Mutating a nanobody against an Algoriphagus DUF3892 protein

The target is a DUF3892 domain-containing protein from Algoriphagus, possibly just one domain of it: MKRLRILCSKKLPKGTFEGDITHIGGVNGTGEKWNISVREAVEGINSGVFEFFVVEQFEEINVKVTGDIEKSLTALGQGYLHNLLLDLPDCP

The starting nanobody, numbered sequentially along the chain: QLQLVESGGGLVQAGGSMRLSCAASGSVSDYWAGWHRQAPGKQRELVAAIDDDRTRLDDSVKGRFTISRDNTKNTVYLQMNSLKVEDTAVYYCARGPDKKPGRFYWGQGTQVTVSS

Co-folded model of the target and the binder:
Amino acid sequence: MKRLRILCSKKLPKGTFEGDITHIGGVNGTGEKWNISVREAVEGINSGVFEFFVVEQFEEINVKVTGDIEKSLTALGQGYLHNLLLDLPDCP
Amino acid sequence: QLQLVESGGGLVQAGGSMRLSCAASGSVSDYWAGWHRQAPGKQRELVAAIDDDRTRLDDSVKGRFTISRDNTKNTVYLQMNSLKVEDTAVYYCARGPDKKPGRFYWGQGTQVTVSS
């Protein structure tokens, strides 16, 4: 299983909910940039090939798949109320 | 485009063996490959994966299943031994890039039925 840090996210223009994130991106261990849809990320997590994380205050926070019919990506920091993926810079 | 063709499924009695094959129609390198299964009324679950000649097996099939690949034939195999009724499911092969996240490709699935 490959573990990758998410460095950026793409959100719908009005979106402030986890379902409004459309893509995530980052850089792998060899310096290659990647950018994928949430659907592709969910498939990677559920297949066991990749896991993703963000960093909050020097701690790795795992990204989890949430939702039933429409799957979403969630990284909940301390406090359980805020999806850290929404705080990332926009992907280029 | 990559197309995956699964074969080898069917009916088998408990305790028996079966080998599934997944051939890719295009040239591929630097890929992971895996087998998932979905039993009726259940969600699709990972059974086995292979990446850079490293293998991963679900705990429920360790010691009974083996995943392997033959890169000269662009084919991935799932050898299933000591089959149990609970192994009954539609088995899907999957592939994707192994260096960075990207698009996944799935087969259409092959039915494996284990009778007691």
């Amino acid at each position: 299983m490959k573990r990758l840090r998410i460095l950026c996210s793409k959100k719908l223009p009005k979106g402030t909910f986890e379902g409004d994130i459309t893509h995530i991106g980052g850089v792998n261990g060899t310096g290659e940039k990647w950018n994928i849809s949430v659907r592709e990320a969910v498939e990677g997590i559920n297949s066991g090939v990749f896991e993703f994380f963000v960093v909050e205050q020097f701690e790795e926070i795992n990204v989890k798949v949430t939702g039933d019919i429409e799957k979403s990506l969630t990284a909940l920091g301390q406090g359980y109320l805020h999806n850290l993926l929404l705080d990332l810079p926009d992907c280029p | 485009q990559l197309q995956l063709v699964e074969s080898g499924g069917g009916l088998v009695q408990a305790g028996g063996s079966m080998r599934l094959s997944c051939a890719a129609s295009g040239s591929v390198s630097d890929y992971w490959a895996g087998w998932h299964r979905q039993a009726p009324g259940k969600q699709r679950e990972l059974v086995a994966a292979i990446d850079d000649d490293r293998t991963r097996l679900d705990d429920s099939v360790k010691g009974r299943f083996t995943i392997s690949r033959d890169n000269t034939k662009n084919t991935v195999y799932l050898q299933m031994n000591s089959l149990k009724v609970e192994d009954t499911a539609v088995y899907y092969c999957a592939r994707g890039p192994d260096k960075k996240p990207g698009r996944f490709y799935w087969g259409q699935g092959t039915q494996v039925t284990v009778s007691s």

All structures and binding effects here come from computation rather than measurement.

If the nanobody is given R56M+K99T+F104Q, it is predicted to bind less strongly. Originally, its Arg56 hydrogen-bonds to the backbone of target Gly48, its Lys99 backbone bonds to target Asn28, and its Phe104 rests on target Glu43 and Gly44. The mutant cannot be placed reliably and no single mutation can be blamed, so the starting design remains the current lead.

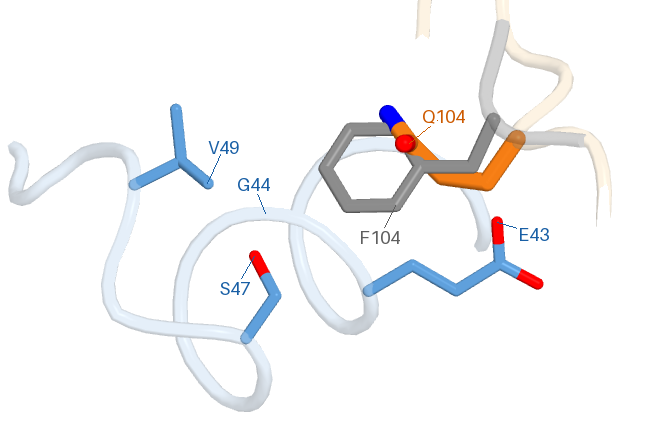
F104Q overlaid on the earlier pose, with the old side chain gray, the new one orange and target Glu43, Gly44, Ser47 and Val49 blue. Only one of the repeated predictions is pictured each time, with dashes for its possible hydrogen bonds; the text follows the consensus of the predictions, so the two can differ.

Here W32V lowers predicted binding. Trp32 in CDR1 lies against target Ser47 and Val49. Valine is also hydrophobic but may be too small to cover that patch, though the mutant yields no dependable pose to check.

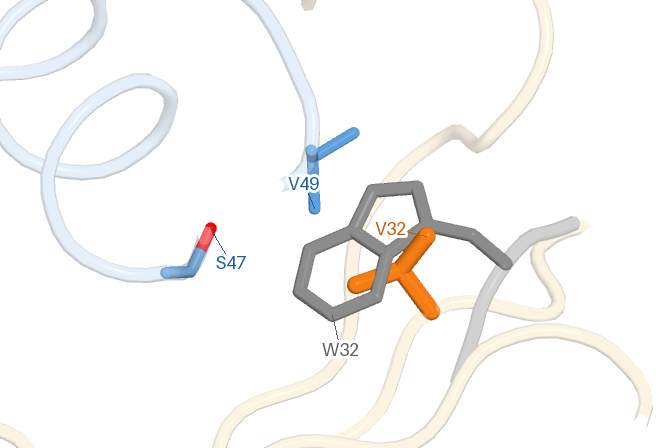
W32V beside target Ser47 and Val49.

Against the current lead, the G102W mutant loses on predicted affinity. Gly102 in CDR3 only grazes target Ile36 and Glu40, and with tryptophan there the binding mode becomes uncertain. The large ring may crowd the interface or distort the loop.

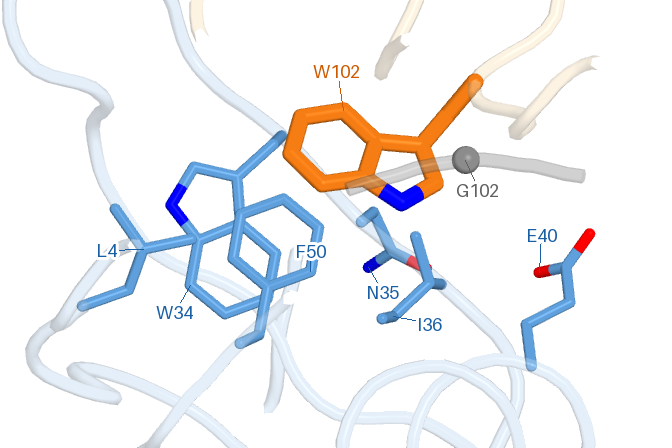
G102W among target Leu4, Trp34, Asn35, Ile36, Glu40 and Phe50.

With G96L, the nanobody is expected to bind more strongly. Gly96 in CDR3 has no lasting contact, whereas leucine reaches target Phe50. Covering that aromatic surface probably outweighs the packing lost between binder Lys100 and target Asn28. This mutant becomes the current lead.

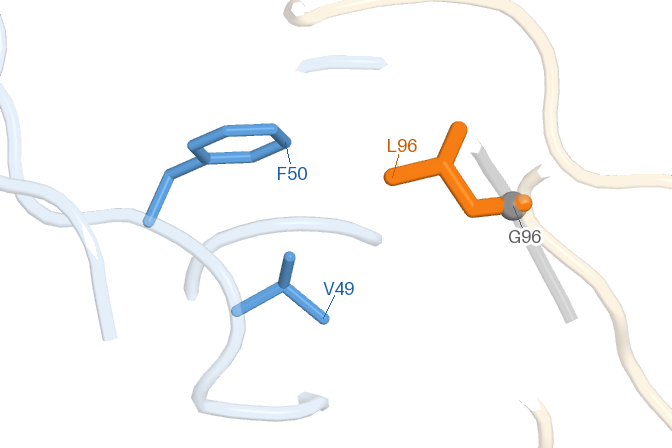
G96L beside target Val49 and Phe50.

R56S+L96M+K99Q lowers computed binding and is dropped. In the binder, Met96 still meets target Phe50, Ser56 gives up a faint contact with target Ser47 and Gly48, and Gln99 brushes target Asn28 and Glu32 instead of Lys2. Despite gains by its His36 and Asp51, the nanobody's Trp32 and Leu46 come off target Ser47, and its Pro101 comes off target Ile36. That looser packing may explain the loss.

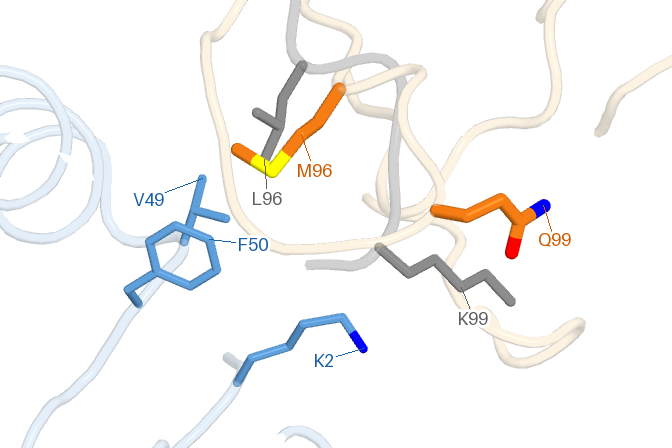
L96M+K99Q with target Lys2, Val49 and Phe50.

Compared with the current lead, Y31F+G102S+F104W loses heavily on modelled affinity. Binder Tyr31 and Gly102 touch the target only lightly beforehand, while binder Phe104 spreads over target Glu43, Gly44, Ser47 and Val49. Tryptophan might be too bulky there, but with three mutations and no trustworthy pose, the cause stays open.

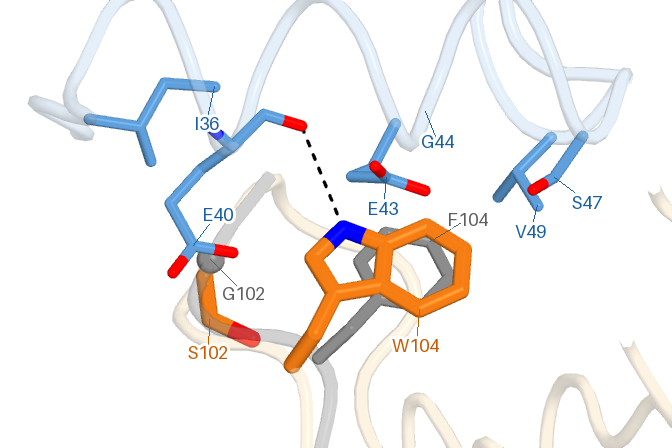
F104W+G102S with target Ile36, Glu40, Glu43, Gly44, Ser47 and Val49.

If the current lead takes F104L, it is predicted to bind more tightly. Of the ring's partners, leucine keeps only target Val49. The nanobody gains a Tyr31 backbone hydrogen bond and Trp32 packing with target Lys2, plus a His36 hydrogen bond to the target's Ser47 backbone, while shedding some packing on target Ser47 and Phe52. The smaller side chain seems to let the rest of the interface settle better. F104L is carried forward.

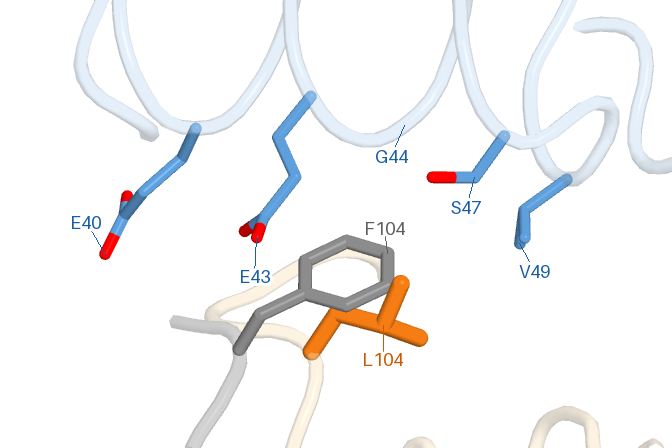
F104L with target Glu40, Glu43, Gly44, Ser47 and Val49.

Here G102S alone reduces predicted binding and is not kept. Serine skims target Ile36 and Phe50 just as glycine does. Binder Arg103 gains contact with target Glu40, but binder Lys100 loses a salt bridge to target Glu32, so the cost may be indirect.

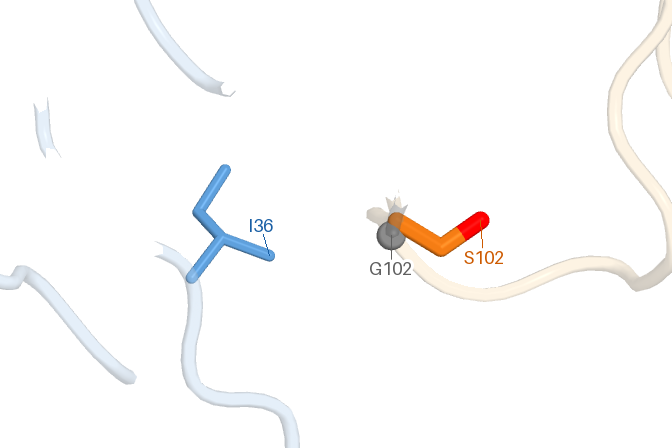
G102S beside target Ile36.

Against the current lead, R56G+K99D+P101L+L104I falls far behind on computed affinity, with no reliable pose. Beforehand, binder Arg56 grazes target Met1, the binder's Lys99 backbone bonds to target Asn28, and binder Leu104 touches target Val49. Binder Pro101 nestles among target Leu4, Trp34 and Phe50, which makes losing its compact ring a plausible cause, although this mutant does not isolate it.

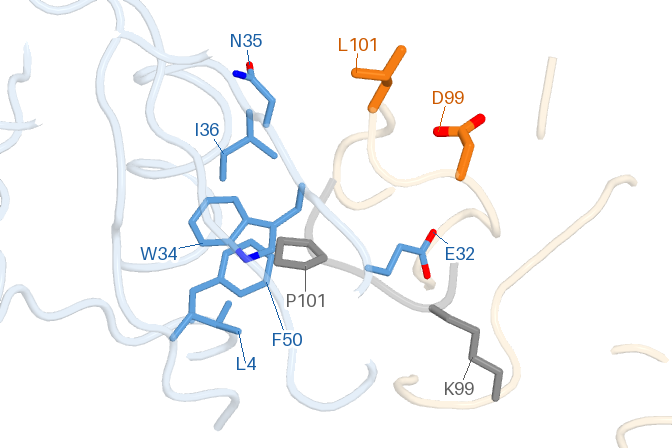
P101L+K99D overlaid on the earlier pose, with target Leu4, Glu32, Trp34, Asn35, Ile36 and Phe50.

Given K100D+G102S, the nanobody is expected to bind more strongly. Its Lys100 packs against target Glu32 and Trp34 and forms a salt bridge with the former, whereas Asp100 keeps the Trp34 contact and hydrogen-bonds to target Asn28. Binder Ser102 makes only glancing contacts. The pose shifts so that binder Asp98 pairs backbone to backbone with target Gly29 and binder Leu96 reaches target Lys2 and Val49, while binder Tyr31 and Asp51 lose contacts with that lysine.

Since G102S alone loses on the same lead, K100D probably makes the difference, either by itself or together with the serine. Both mutations enter the current lead.

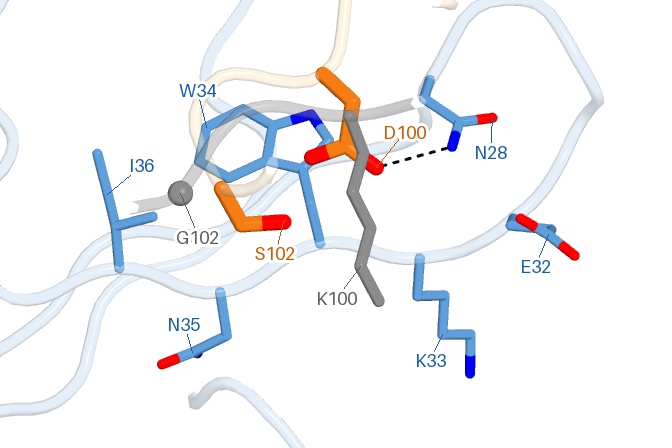
K100D+G102S with target Asn28, Glu32, Lys33, Trp34, Asn35 and Ile36.

P97L+K99F+D100S+S102T sharply lowers predicted binding. In the current lead's CDR3, Pro97 and Ser102 offer little or no contact, but Lys99 leans on target Lys2 and Asp100 engages target Asn28 and Trp34. The mutant has no convincing pose, so lost contacts cannot be told apart from a changed loop shape.

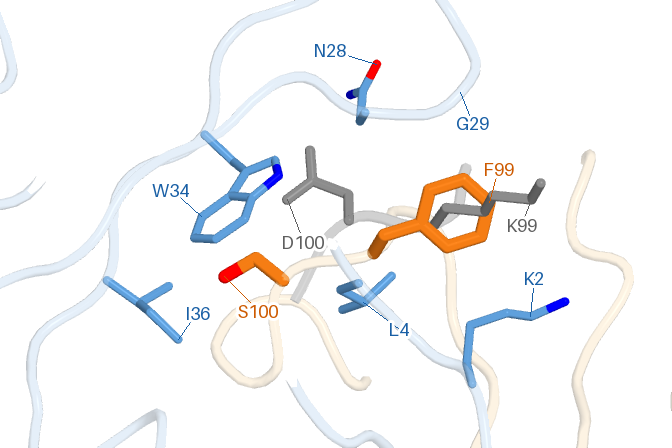
K99F+D100S overlaid on the earlier pose, with target Lys2, Leu4, Asn28, Gly29, Trp34 and Ile36.

Set against the current lead, the K99D mutant roughly ties on predicted affinity. Aspartate keeps the packing with target Lys2 and adds a salt bridge to it, and binder Trp106 picks up target Ser47 and Val49. The cost of stripping water from the charges may cancel the benefit. The current lead keeps Lys99.

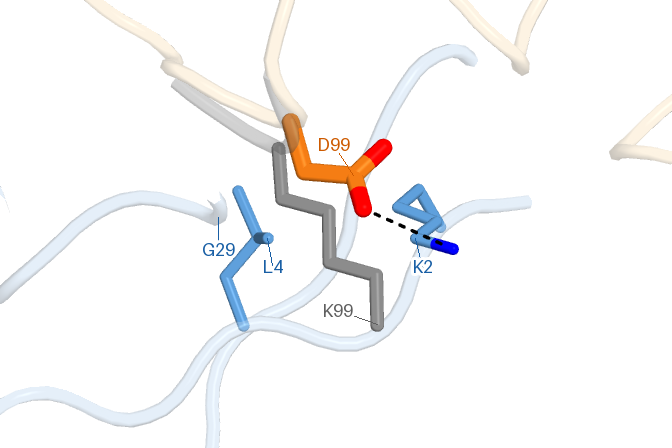
K99D with target Lys2, Leu4 and Gly29.

If the nanobody receives D100S alone, it is predicted to bind far less strongly. Serine keeps the hydrogen bond to target Asn28 but not the packing against that residue and target Trp34. As the pose moves, binder Asp98 leaves target Gly29 and Thr30, and binder Asp51 loses its salt bridge to target Lys2. New contacts with target Glu40 and Glu43 do not compensate. Aspartate apparently positions the loop in a way that the hydrogen bond alone cannot.

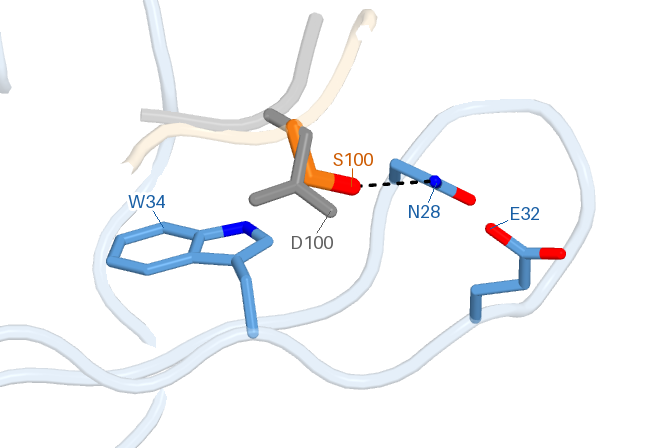
D100S with target Asn28, Glu32 and Trp34.

Here Y31T+R56S+K99D raises computed binding. Binder Thr31 hydrogen-bonds to target Lys2, where tyrosine has no stable contact, and binder Asp99 adds its salt bridge to the same lysine. Binder Ser56 drops a faint touch on target Met1, and binder Trp106 gains target Ser47. Since K99D alone ties, the gain probably needs at least one other mutation, perhaps through giving that lysine another polar partner. All three are carried forward.

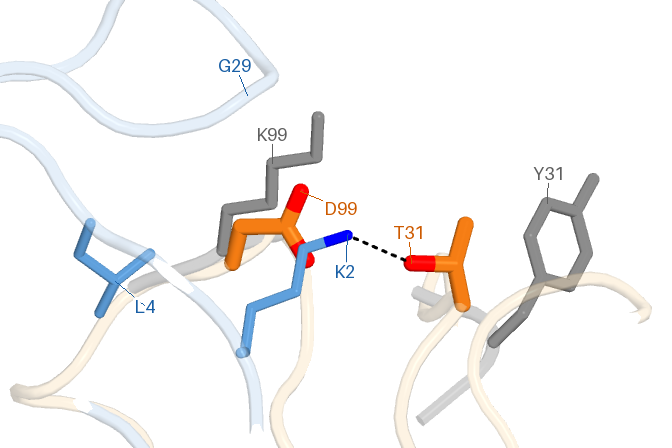
K99D+Y31T with target Lys2, Leu4 and Gly29.

Next to the current lead, the R103S mutant loses on modelled affinity. Arg103 in CDR3 forms a salt bridge with target Glu32 that short, neutral serine cannot replace. Binder Leu104 gains target Phe50, but binder Leu96, Pro101 and Trp106 lose contact with target Val49, Phe52 and Ser47, respectively. Both charge and packing may contribute, and arginine stays.

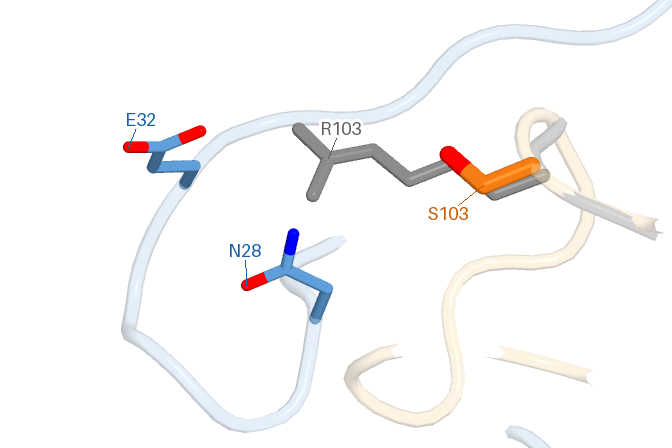
R103S with target Asn28 and Glu32.

With V28G+R54G+L57Y+P97V, the nanobody is predicted to bind more strongly. None of these CDR positions holds a contact before or after. Binder Asp99 gains target Leu4, while binder Thr31 and Asp51 lose their hydrogen bond and salt bridge to target Lys2. The contacts do not explain the improvement, though altered loop flexibility might. This mutant becomes the current lead.

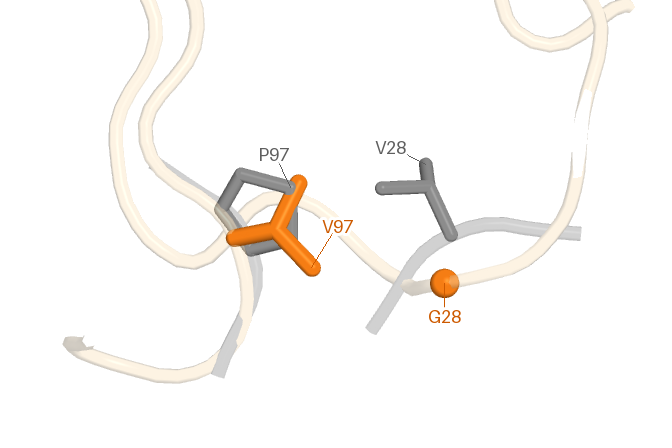
V28G+P97V, with no target residue near enough to draw.

P101K greatly lowers predicted binding and leaves the pose unresolved. Binder Pro101 sits in a hydrophobic cluster formed by target Leu4, Trp34, Ile36, Phe50 and Phe52. Lysine likely suffers both from bringing a charge into that cluster and from removing proline's restraint on the backbone.

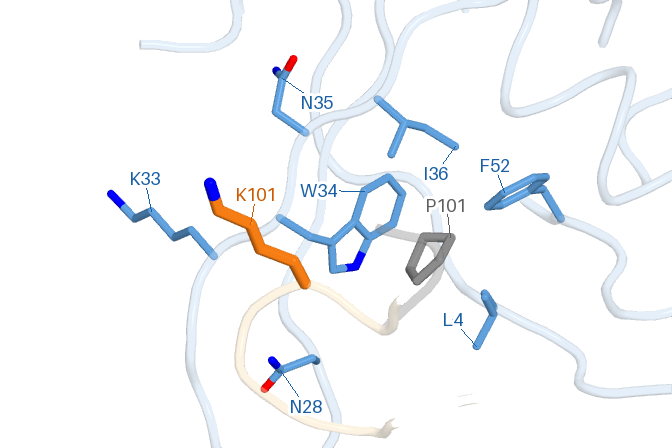
P101K overlaid on the earlier pose, with target residues including Leu4, Trp34, Ile36 and Phe52.

Against the current lead, D30V+V97L+S102T+R103K loses on computed affinity. Binder positions 30 and 97 stay out of contact, and binder Thr102 grazes target Trp34, Asn35 and Ile36 as serine does. Binder Lys103 makes a salt bridge to target Glu32, which Arg103 no longer holds in this lead. However, binder Asp100 now lies close to that same glutamate, and binder Asp99 loses target Leu4. Charge repulsion may contribute, but no single mutation can be held responsible.

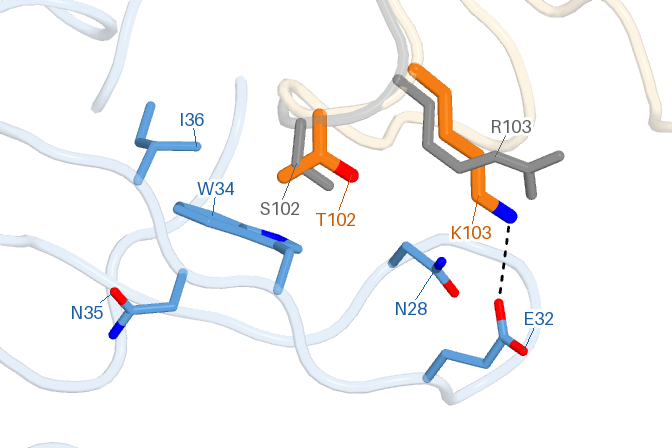
S102T+R103K with target Asn28, Glu32, Trp34, Asn35 and Ile36.

The best design overall carries V28G+Y31T+R54G+R56S+L57Y+G96L+P97V+K99D+K100D+G102S+F104L. It has a confidently modelled interface and is predicted to bind far better than the starting nanobody.

Its sequence: QLQLVESGGGLVQAGGSMRLSCAASGSGSDTWAGWHRQAPGKQRELVAAIDDDGTSYDDSVKGRFTISRDNTKNTVYLQMNSLKVEDTAVYYCARLVDDDPSRLYWGQGTQVTVSS

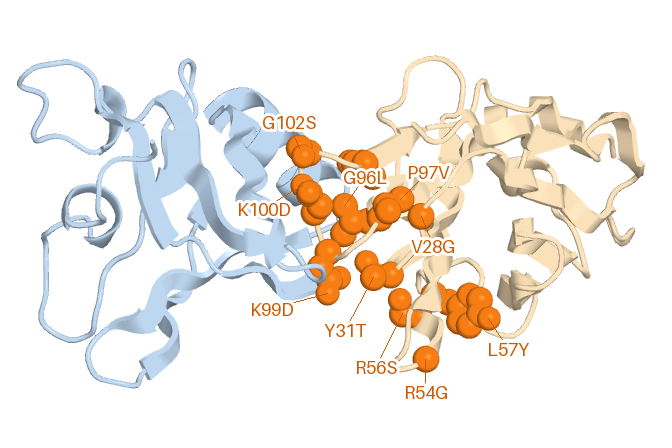
The whole final complex, with the target pale blue, the nanobody pale orange and the side chains that differ from the start as orange spheres.

For this target, the predictions favor an interface carried mainly by CDR3. They favor proline at binder position 101 for the target's Leu4, Trp34, Ile36, Phe50 and Phe52 cluster, and leucines at binder positions 96 and 104 for the patch around target Val49 and Phe50. Outside that loop, the binder's large aromatic Trp32 covers target Lys2 and Val49, and its framework His36, Leu46 and Trp106 meet target Ser47 and Gly48.

On the polar side, they favor binder Asp100 against target Asn28 and Trp34, with the binder's Asp98 backbone paired to target Gly29, and arginine over serine at binder position 103. Binder Asp99 complements target Lys2, although that mutation alone brings no clear predicted gain.

The predictions argue against lysine at binder position 101, serine at 100, valine at 32 and tryptophan at 102. They also argue for judging a mutation by its effect on the whole interface, since leucine at binder position 104 touches less of the target than phenylalanine and still fares better.